# Editing an antibody Fv against a CopG family regulator

The target is a bacterial transcriptional regulator of the CopG family, possibly one domain of the full protein.

Target sequence: MSDKRLGVIGIVVENRDAVPQVNQVLSNHASMIIGRMGLPYRQKDLAVIALIVDGNTDELGALTGKLGNISGVTVKSALTKGS

Starting Fv: VH: QVQLQESGPGLVKPSETLSLTCTVSGGSISSGGYLWGWIRQPPGKGLEWIGSISSDFMIDYNPSLKSRVTISVDTSKNQFSLKMNSMTAADTAVYYCARGGDVSGGDFLNWNGIFFDYWGQGTLVTVSS VL: QSALTQPPSVSGAPGQRVAISCTGSSANIGLSNNFHWYQQLPRTAPKLLIYGNNKRPSGVPDRFSGSQSGTSASLVITGLQPEDEADYFCQSIIIRKQMIVFGTGTKVTVL

The two are predicted to dock like this:
Amino acid sequence: MSDKRLGVIGIVVENRDAVPQVNQVLSNHASMIIGRMGLPYRQKDLAVIALIVDGNTDELGALTGKLGNISGVTVKSALTKGS
Amino acid sequence: QVQLQESGPGLVKPSETLSLTCTVSGGSISSGGYLWGWIRQPPGKGLEWIGSISSDFMIDYNPSLKSRVTISVDTSKNQFSLKMNSMTAADTAVYYCARGGDVSGGDFLNWNGIFFDYWGQGTLVTVSS
Amino acid sequence: QSALTQPPSVSGAPGQRVAISCTGSSANIGLSNNFHWYQQLPRTAPKLLIYGNNKRPSGVPDRFSGSQSGTSASLVITGLQPEDEADYFCQSIIIRKQMIVFGTGTKVTVL
């Protein structure tokens, strides 16, 4: 039995000053990241990051919660039901 | 055609900081869809990725080097740079800068498919007293 | 200790076929990862030889081919030429560490 979830986490970074904090959070939670796509949107000084994740609900909740607490960062997730 | 050129000192004393710059010509470092990386190769040995800066603002480092490496970019000079603190003899290597892309092409960077298509000529850095 | 292991050397006579393996650890290399290959001639920078498992950049002869199976990859050189004597490195990513990794390297010797 597994508390594991597969899914996506979408991240919009609107404040370039937030980048070091975003980097640190992603680094600390890298073990649950199985895919990563980035798109800079330099016309509006934005970055969009999409993660494909595979982790337990506590770890994924910590990742999204820490990202959401960073000023200038919006995060949304869509996760499967655990298997 | 994009060209990359490393510049910096060839000799560094133990415990000091290495500072290298990569100058990009024939293209813009600000263009989307690219990764700008540093890779090193100790004499007679293999290649080791040090870190990269991507157009999505993200900087990624080799976990084994992260505590002493800083990568930065100067878009006005079309350059990106490497600082590596606390150099030892084990850090003696040829240092390359390189441009990375991904298999899908376009403005997106899919990290599962990153490759390096343009490389600088490399610069030997020797750490010696 | 390397996440991508290659044989230290392979050899073949001119005209022969050689294959270079790049063996990934299933603990580190995901099934959706792509593999890339670089040729490094003596005292030169690496040159991209194969990307996306099996694609050749413009200017790379079709005697070079790549393939991927699971967490491992292979580079094949057919019709081996003296100028193919070089070091060859595979490359992929340990996505769970956000770490780009190169294989241990293989020296190809043309007999």
């Amino acid at each position: 039995m597994s508390d594991k979830r597969l899914g996506v986490i979408g991240i919009v970074v609107e404040n370039r000053d937030a980048v070091p904090q975003v980097n640190q959070v992603l680094s600390n939670h890298a073990s649950m990241i199985i895919g990563r796509m980035g798109l800079p949107y330099r016309q509006k000084d934005l970055a969009v990051i999409a993660l494909i994740v595979d982790g337990n609900t506590d770890e994924l909740g910590a990742l999204t919660g820490k990202l959401g607490n960073i000023s200038g960062v919006t995060v949304k997730s869509a996760l499967t039901k655990g298997s | 055609q994009v060209q990359l050129q490393e510049s910096g000192p060839g000799l560094v004393k133990p415990s000091e900081t290495l500072s290298l710059t990569c100058t990009v010509s024939g293209g813009s470092i600000s263009s989307g869809g690219y990764l700008w990386g540093w890779i090193r190769q100790p004499p007679g040995k293999g290649l080791e990725w040090i870190g990269s800066i991507s157009s999505d603002f993200m900087i990624d480092y080799n976990p084994s080097l992260k505590s002493r490496v800083t990568i930065s970019v100067d878009t006005s000079k079309n350059q990106f740079s490497l600082k590596m603190n606390s150099m030892t003899a084990a850090d003696t290597a040829v240092y390359y800068c390189a441009r990375g892309g991904d298999v899908s092409g376009g403005d997106f960077l899919n990290w599962n498919g990153i490759f390096f298509d343009y490389w600088g000529q490399g610069t030997l850095v020797t750490v010696s007293s | 200790q390397s996440a991508l292991t290659q044989p230290p050397s392979v050899s073949g006579a001119p005209g022969q076929r050689v294959a270079i393996s790049c063996t990934g650890s299933s603990a580190n290399i995901g099934l959706s990862n792509n593999f890339h290959w670089y040729q490094q001639l003596p005292r030169t920078a690496p040159k991209l030889l194969i990307y996306g498992n099996n694609k050749r950049p413009s200017g790379v002869p079709d005697r070079f081919s790549g393939s991927q199976s699971g967490t491992s990859a292979s580079l094949v050189i057919t019709g081996l030429q003296p100028e193919d004597e070089a070091d060859y490195f595979c490359q992929s990513i340990i996505i769970r560490k956000q770490m780009i990794v190169f294989g241990t390297g293989t020296k190809v010797t043309v007999l």

The site centres on a target strand running from Ile34 to Pro40, flanked by loop residues Ile33 and Arg42. Further strand residues (Ala47, Ile49, Asp54) and helical residues from Arg16 to Met32 complete it. The Fv meets this surface mainly through heavy CDR-H2, heavy CDR-H3 and light CDR-L3. Numbering is sequential along each chain, rather than by an antibody scheme.

All structures and all effects of sequence changes are inferred by computation, not measured. Each variant is compared with the parent sequence, the best design up to that point.

## Heavy Phe57→Glu and light Arg96→Pro

Bearing heavy Phe57→Glu and light Arg96→Pro, the binder is predicted to bind far less strongly. In the parent, heavy Phe57 packs against target Arg16, while light Arg96 hydrogen-bonds to the backbone of target Ser31 and forms a salt bridge with target Asp54.

The variant cannot be placed reliably, so its contacts are unknown. Proline lacks both the charge and the backbone NH of arginine, and glutamate replaces a nonpolar ring with a charge. Either could be responsible.

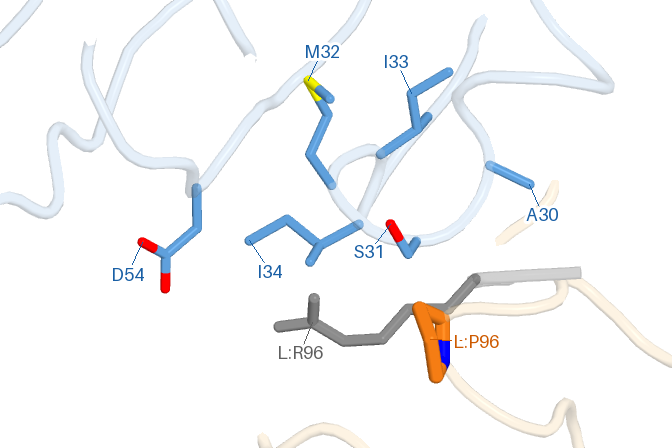
Light Arg96→Pro beside target Ser31, Ile34 and Asp54, with the old side chain gray, the new one orange and target residues blue. Dashes in these pictures mark polar contacts in a single prediction; the discussion ignores those that don't recur across predictions.

## Heavy Asp107→Gly and Phe108→Met

In the heavy Asp107→Gly, Phe108→Met variant, the modelled hold on the target is stronger. Heavy position 107 only grazes target Gly38, Leu39 and Pro40, before and after. Heavy Met108 packs against target Met37 and Leu39, as the phenylalanine does.

The contacts leave the gain unexplained. A flexible methionine may fit this nonpolar patch better, or removing the aspartate may spare a charge an unfavorable setting. Both edits enter the parent sequence.

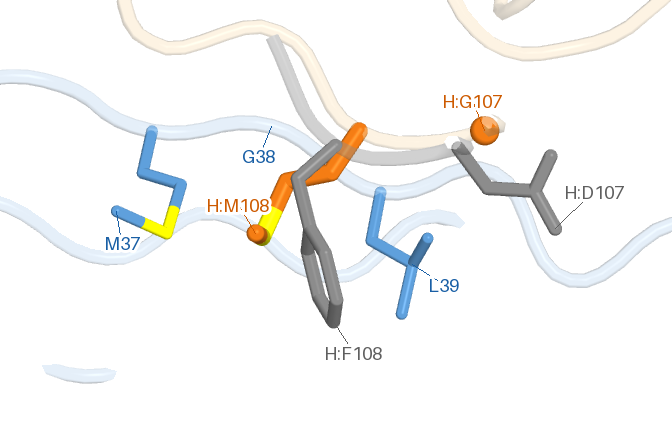
Heavy Phe108→Met and Asp107→Gly beside target Met37, Gly38 and Leu39.

## Heavy Ser55→Tyr and light Gln98→Gly

With heavy Ser55→Tyr and light Gln98→Gly in the binder, predicted affinity falls. Heavy Ser55 hydrogen-bonds to target Arg42. The tyrosine instead bonds to the backbone of target Gly38 and Leu39 and lies against Leu39 and Pro40. Light position 98 loses its hydrogen bond to target Arg36 and has no lasting contact as glycine.

That loss may outweigh the tyrosine's new contacts, though the ring itself could also fit poorly. The parent sequence stands.

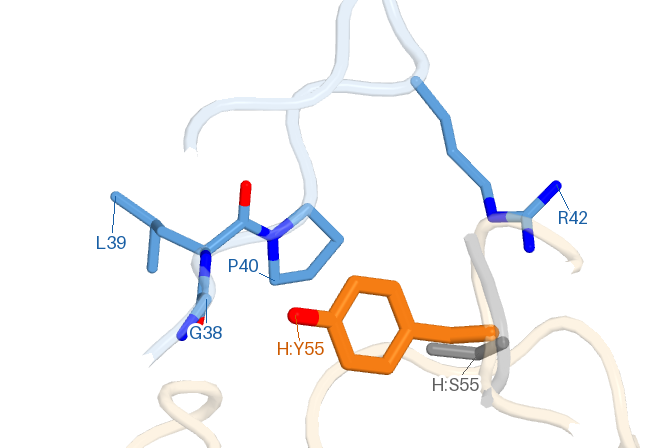
Heavy Ser55→Tyr with target Gly38, Leu39, Pro40 and Arg42.

## Heavy Met108→Asn and Leu109→Gln

The binder is changed by heavy Met108→Asn and Leu109→Gln, and predicted binding is impaired. Heavy Asn108 still touches target Met37 but no longer packs against Leu39. Heavy Gln109 keeps the leucine's main-chain hydrogen bond with target Gly38.

A short, polar amide is probably a poor cover for this hydrophobic patch, although the glutamine may share the cost. Neither edit is kept.

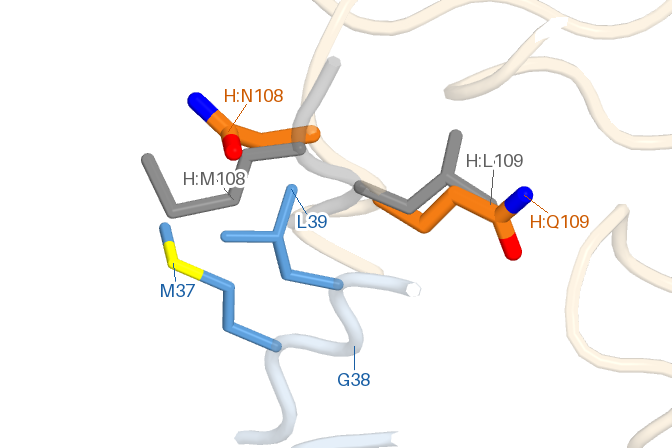
Heavy Met108→Asn and Leu109→Gln beside target Met37, Gly38 and Leu39.

## Heavy Met108→Leu

Bearing heavy Met108→Leu, the binder is expected to bind less strongly. Leucine packs against the same target residues, Met37 and Leu39, so no lost partner accounts for the drop.

Hydrophobicity alone appears insufficient here. The longer, unbranched methionine may settle against these side chains more closely than leucine can, and it stays in the parent.

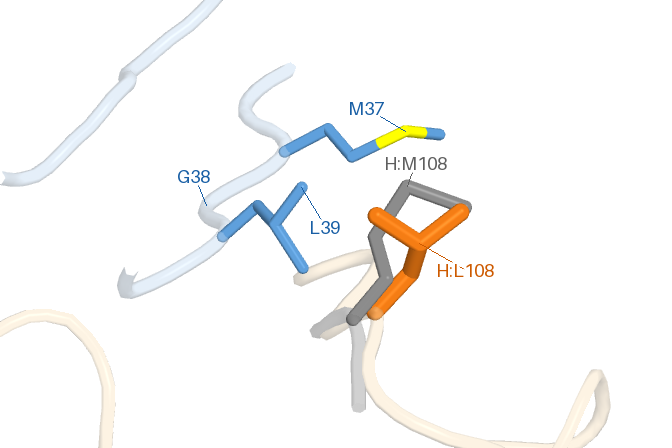
Heavy Met108→Leu with target Met37, Gly38 and Leu39.

## Heavy Asp56→Asn

In the heavy Asp56→Asn variant, the computed hold on the target is weaker. The aspartate packs against target Pro40, whereas the asparagine rests against target Ala47.

The edit keeps the side chain's size but removes its negative charge. With target Arg16 and Arg42 nearby, that charge may be useful even though this parent shows no salt bridge there. Heavy Asp56 is retained.

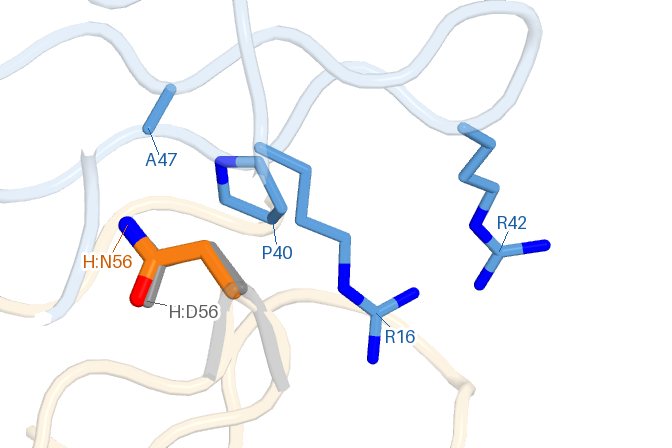
Heavy Asp56→Asn among target Arg16, Pro40, Arg42 and Ala47.

## Heavy Phe57→Glu and Trp111→Asp

Putting heavy Phe57→Glu and Trp111→Asp into the binder makes predicted affinity fall sharply. In the parent, heavy Phe57 lies against target Arg16, and heavy Trp111 both packs against target Arg36 and pairs with its backbone. No dependable bound arrangement emerges for the variant.

An acid facing an arginine looks attractive, but these aromatic rings offer broad packing surfaces that carboxylates cannot replace. The two edits' shares cannot be separated, and both are dropped.

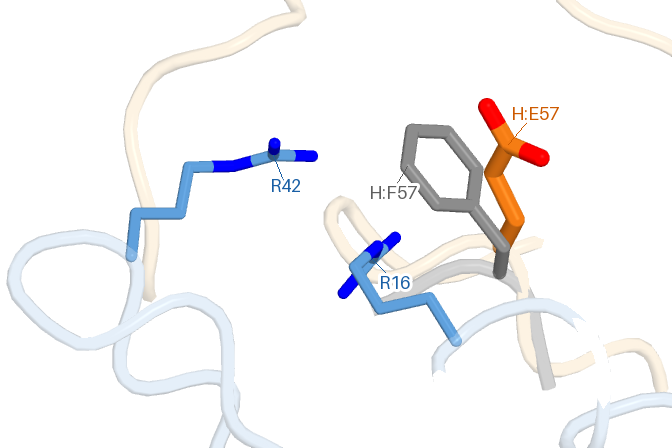
Heavy Phe57→Glu near target Arg16 and Arg42.

## Light Gly30→Ile

The binder is changed by light Gly30→Ile, and predicted binding is enhanced. This CDR-L1 position makes no persistent contact with the target as either residue, so the contacts offer no explanation.

Isoleucine restricts the backbone far more than glycine and might steady the light-chain loops indirectly. The edit joins the parent sequence.

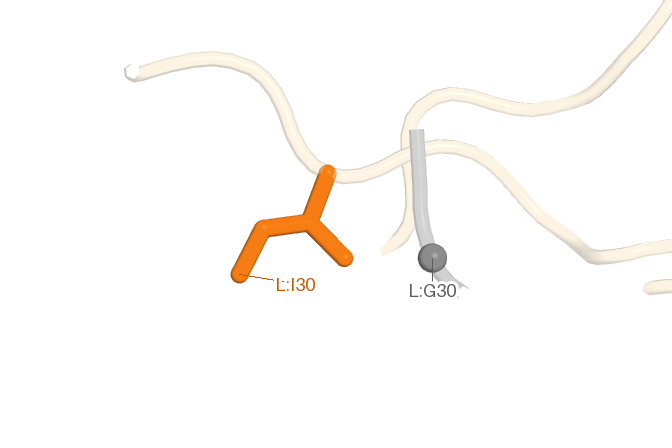
Light Gly30→Ile, with the old binder laid onto the new pose and no target residue close enough to draw.

## Heavy Ser54→Phe and Ser55→Ala

Bearing heavy Ser54→Phe and Ser55→Ala, the binder is predicted to bind more strongly. Heavy Ser54 has no regular partner, but the phenylalanine packs against target Gly38 and Pro40. Heavy position 55 trades a backbone hydrogen bond to target Arg42 for packing against Pro40.

The rest of CDR-H2 adjusts. Heavy Phe57 leaves target Arg16 and gains contact with Gly38 and Pro40, while heavy Asp56 forms a salt bridge with Arg16. Heavy Met58 loses target Val22, and heavy Ile59 loses a backbone hydrogen bond to target Asn23.

Glycine leaves the target strand open to a ring, and proline offers a nonpolar face, so better coverage of both plausibly outweighs the losses. The pair is carried forward, with the credit undivided.

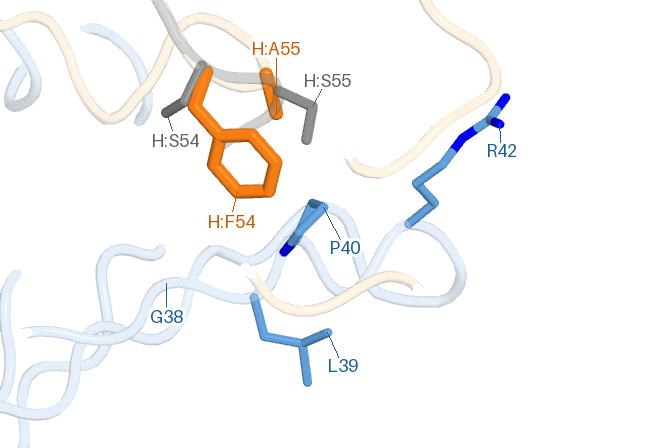
Heavy Ser54→Phe and Ser55→Ala with target Gly38, Leu39, Pro40 and Arg42.

## Heavy Ile59→Val and Leu109→Val

In the heavy Ile59→Val, Leu109→Val variant, the modelled hold is weaker. Heavy position 59 still just brushes target Asn23, and heavy Val109 preserves the main-chain bond with target Gly38. Nearby, heavy Phe54 gains target Leu39 while heavy Phe57 loses Gly38.

Smaller side chains may support the loops less well, but the contacts give no clear cause. The parent is unchanged.

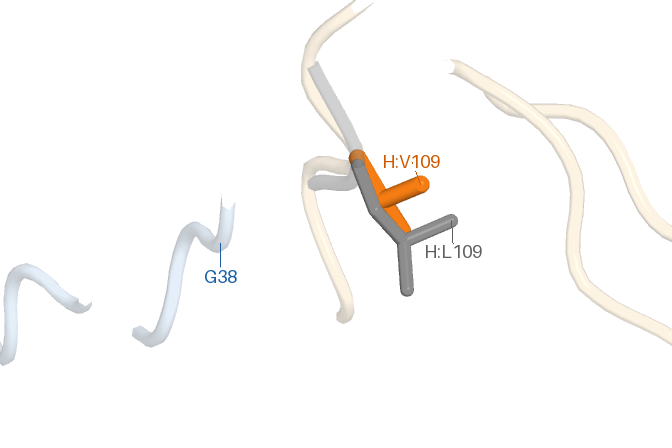
Heavy Leu109→Val beside target Gly38.

## Heavy Ser30→Gly and light Lys97→Trp

With heavy Ser30→Gly and light Lys97→Trp, predicted affinity falls steeply. Heavy position 30 goes from grazing target Arg42 to a backbone hydrogen bond with it. Light Lys97 skims target Ala30, and the tryptophan only skims Ala30 and Ser31.

Elsewhere, heavy Trp111 gains packing against target Met37 and Gly38. However, light Gln98 loses its bond to target Arg36, and light Arg96 comes near the like charge of target Lys4. The bulky indole may disturb CDR-L3, though it is not tested alone. Neither edit is adopted.

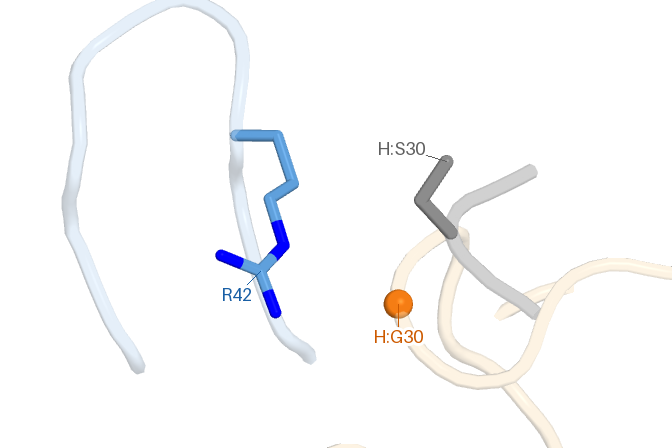
Heavy Ser30→Gly beside target Arg42.

## Heavy Trp111→Ala and light Arg96→Gly

The binder is changed by heavy Trp111→Ala and light Arg96→Gly, and predicted binding is greatly impaired. Heavy Ala111 keeps the backbone pairing and still packs against target Arg36, though with a much smaller side chain.

Light Gly96 keeps only the main-chain bond with target Ser31. Gone are the arginine's salt bridge with target Asp54, its other bonds to the Ser31 and Asp54 backbone, and its packing against Ser31, Ile34 and Asp54. Light Gln98 also stops packing against target Ile33. Backbone pairing alone seems insufficient, and both large side chains stay in the parent.

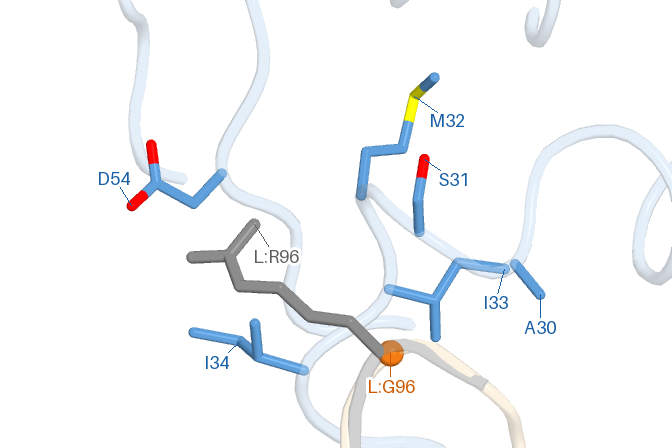
Light Arg96→Gly beside target Ser31, Ile33, Ile34 and Asp54.

## Heavy Phe54→Pro and Gly107→Tyr

Bearing heavy Phe54→Pro and Gly107→Tyr, the binder is expected to bind far less strongly. Proline gives up the phenylalanine's packing against target Gly38 and Pro40. Heavy Tyr107 packs against target Leu39, which the glycine only approaches.

The new contact does not rescue the pair. Lost ring packing, a distorted CDR-H2 or crowding in CDR-H3 could each contribute. The parent sequence stands.

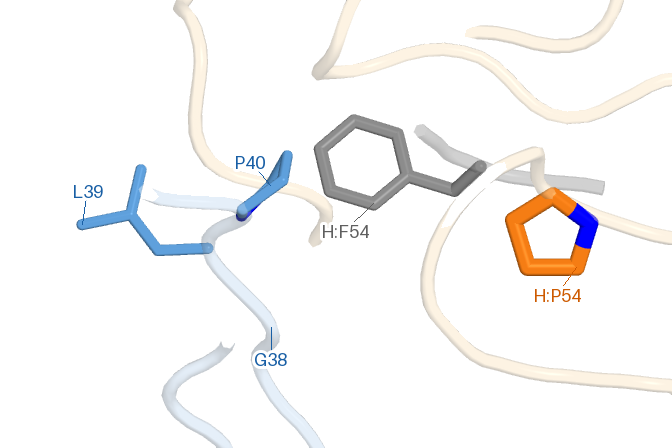
Heavy Phe54→Pro with target Gly38, Leu39 and Pro40.

## Heavy Asn112→Asp

In the heavy Asn112→Asp variant, the computed hold is weaker. The asparagine hydrogen-bonds to the backbone of target Ile34, while the aspartate makes only glancing contact with Ile34 and Gly35.

An amide can donate a hydrogen bond to a backbone carbonyl and a carboxylate cannot, which probably explains the loss. Heavy Asn112 is retained.

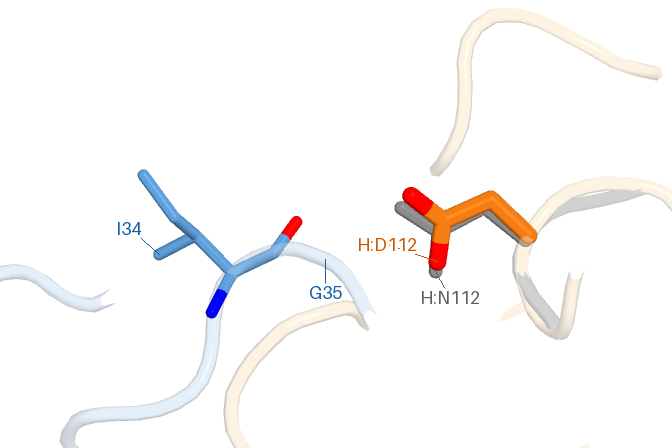
Heavy Asn112→Asp beside target Ile34 and Gly35.

## Heavy Trp111→Asp

When heavy Trp111→Asp goes into the binder alone, predicted affinity falls sharply. Both the packing and the backbone pairing with target Arg36 disappear, and the aspartate finds no stable partner. Heavy Leu109 also loses its main-chain bond with target Gly38, and light Gln98 its packing against target Ile33.

Alanine preserves the pairing at this position, so aspartate seems to do more than remove bulk, perhaps pulling CDR-H3 off the strand. The tryptophan stays.

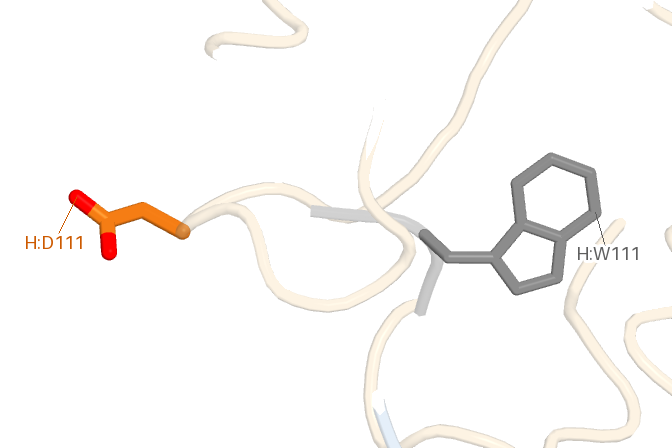
Heavy Trp111→Asp, with the old binder laid onto the new pose and no target residue near enough to draw.

## Heavy Ser30→Thr and Met58→Pro

The binder is changed by heavy Ser30→Thr and Met58→Pro, and predicted binding is severely impaired. Heavy position 30 remains at the fringe of target Arg42. Heavy Met58 packs against target Arg36 and Ile49, whereas proline keeps Arg36 and exchanges Ile49 for Asn23. Light Gln98 loses its hydrogen bond to Arg36.

The short, rigid proline is the likelier cause, though the pair does not isolate it. Both edits are discarded.

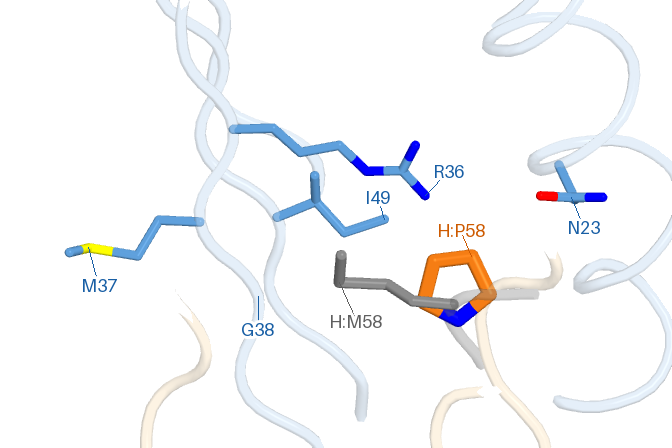
Heavy Met58→Pro among target Asn23, Arg36, Met37, Gly38 and Ile49.

## The resulting design

The best design carries heavy Ser54→Phe, Ser55→Ala, Asp107→Gly and Phe108→Met, together with light Gly30→Ile. It is predicted to bind far better than the starting Fv, with moderate confidence in the modelled interface.

Final Fv: VH: QVQLQESGPGLVKPSETLSLTCTVSGGSISSGGYLWGWIRQPPGKGLEWIGSIFADFMIDYNPSLKSRVTISVDTSKNQFSLKMNSMTAADTAVYYCARGGDVSGGGMLNWNGIFFDYWGQGTLVTVSS VL: QSALTQPPSVSGAPGQRVAISCTGSSANIILSNNFHWYQQLPRTAPKLLIYGNNKRPSGVPDRFSGSQSGTSASLVITGLQPEDEADYFCQSIIIRKQMIVFGTGTKVTVL

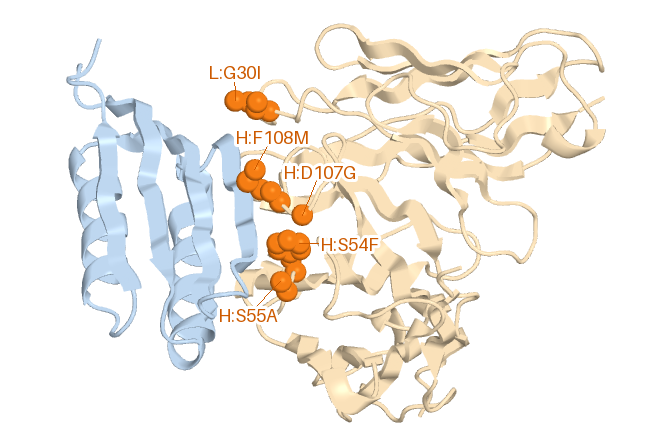
The whole final complex, with the target pale blue, the binder pale orange and side chains that differ from the start as orange spheres.

## What this target wants from a binder

The predictions favor a CDR-H3 that follows the target strand. Heavy Leu109 and Trp111 pair with the backbone of target Gly38 and Arg36, and heavy Asn112 supplies an amide for the backbone of target Ile34. Heavy position 108 suits a flexible, nonpolar methionine against target Met37 and Leu39, next to glycine at heavy 107.

In CDR-H2, they favor nonpolar cover around target Gly38 and Pro40, from heavy Phe54, a small Ala55 and Phe57. Heavy Phe57 also reaches target Val19, Leu39, Ala47 and Ile49, while heavy Met58 lies against Arg36 and Ile49.

Around this core, the favored design pairs heavy Asp56 with target Arg16, heavy Asp60 and light Gln98 with target Arg36, and light Arg96 with target Ser31 and Asp54. Isoleucine at light 30 is preferred to glycine despite lacking direct contact.

The clearest edits to avoid, each predicted to weaken binding alone, are aspartate at heavy 111 or 112, asparagine at heavy 56 and leucine at heavy 108. Paired edits also caution against glutamate at heavy 57, proline at heavy 54 or 58, removal of the light Arg96 or Gln98 side chain, and tryptophan at light 97.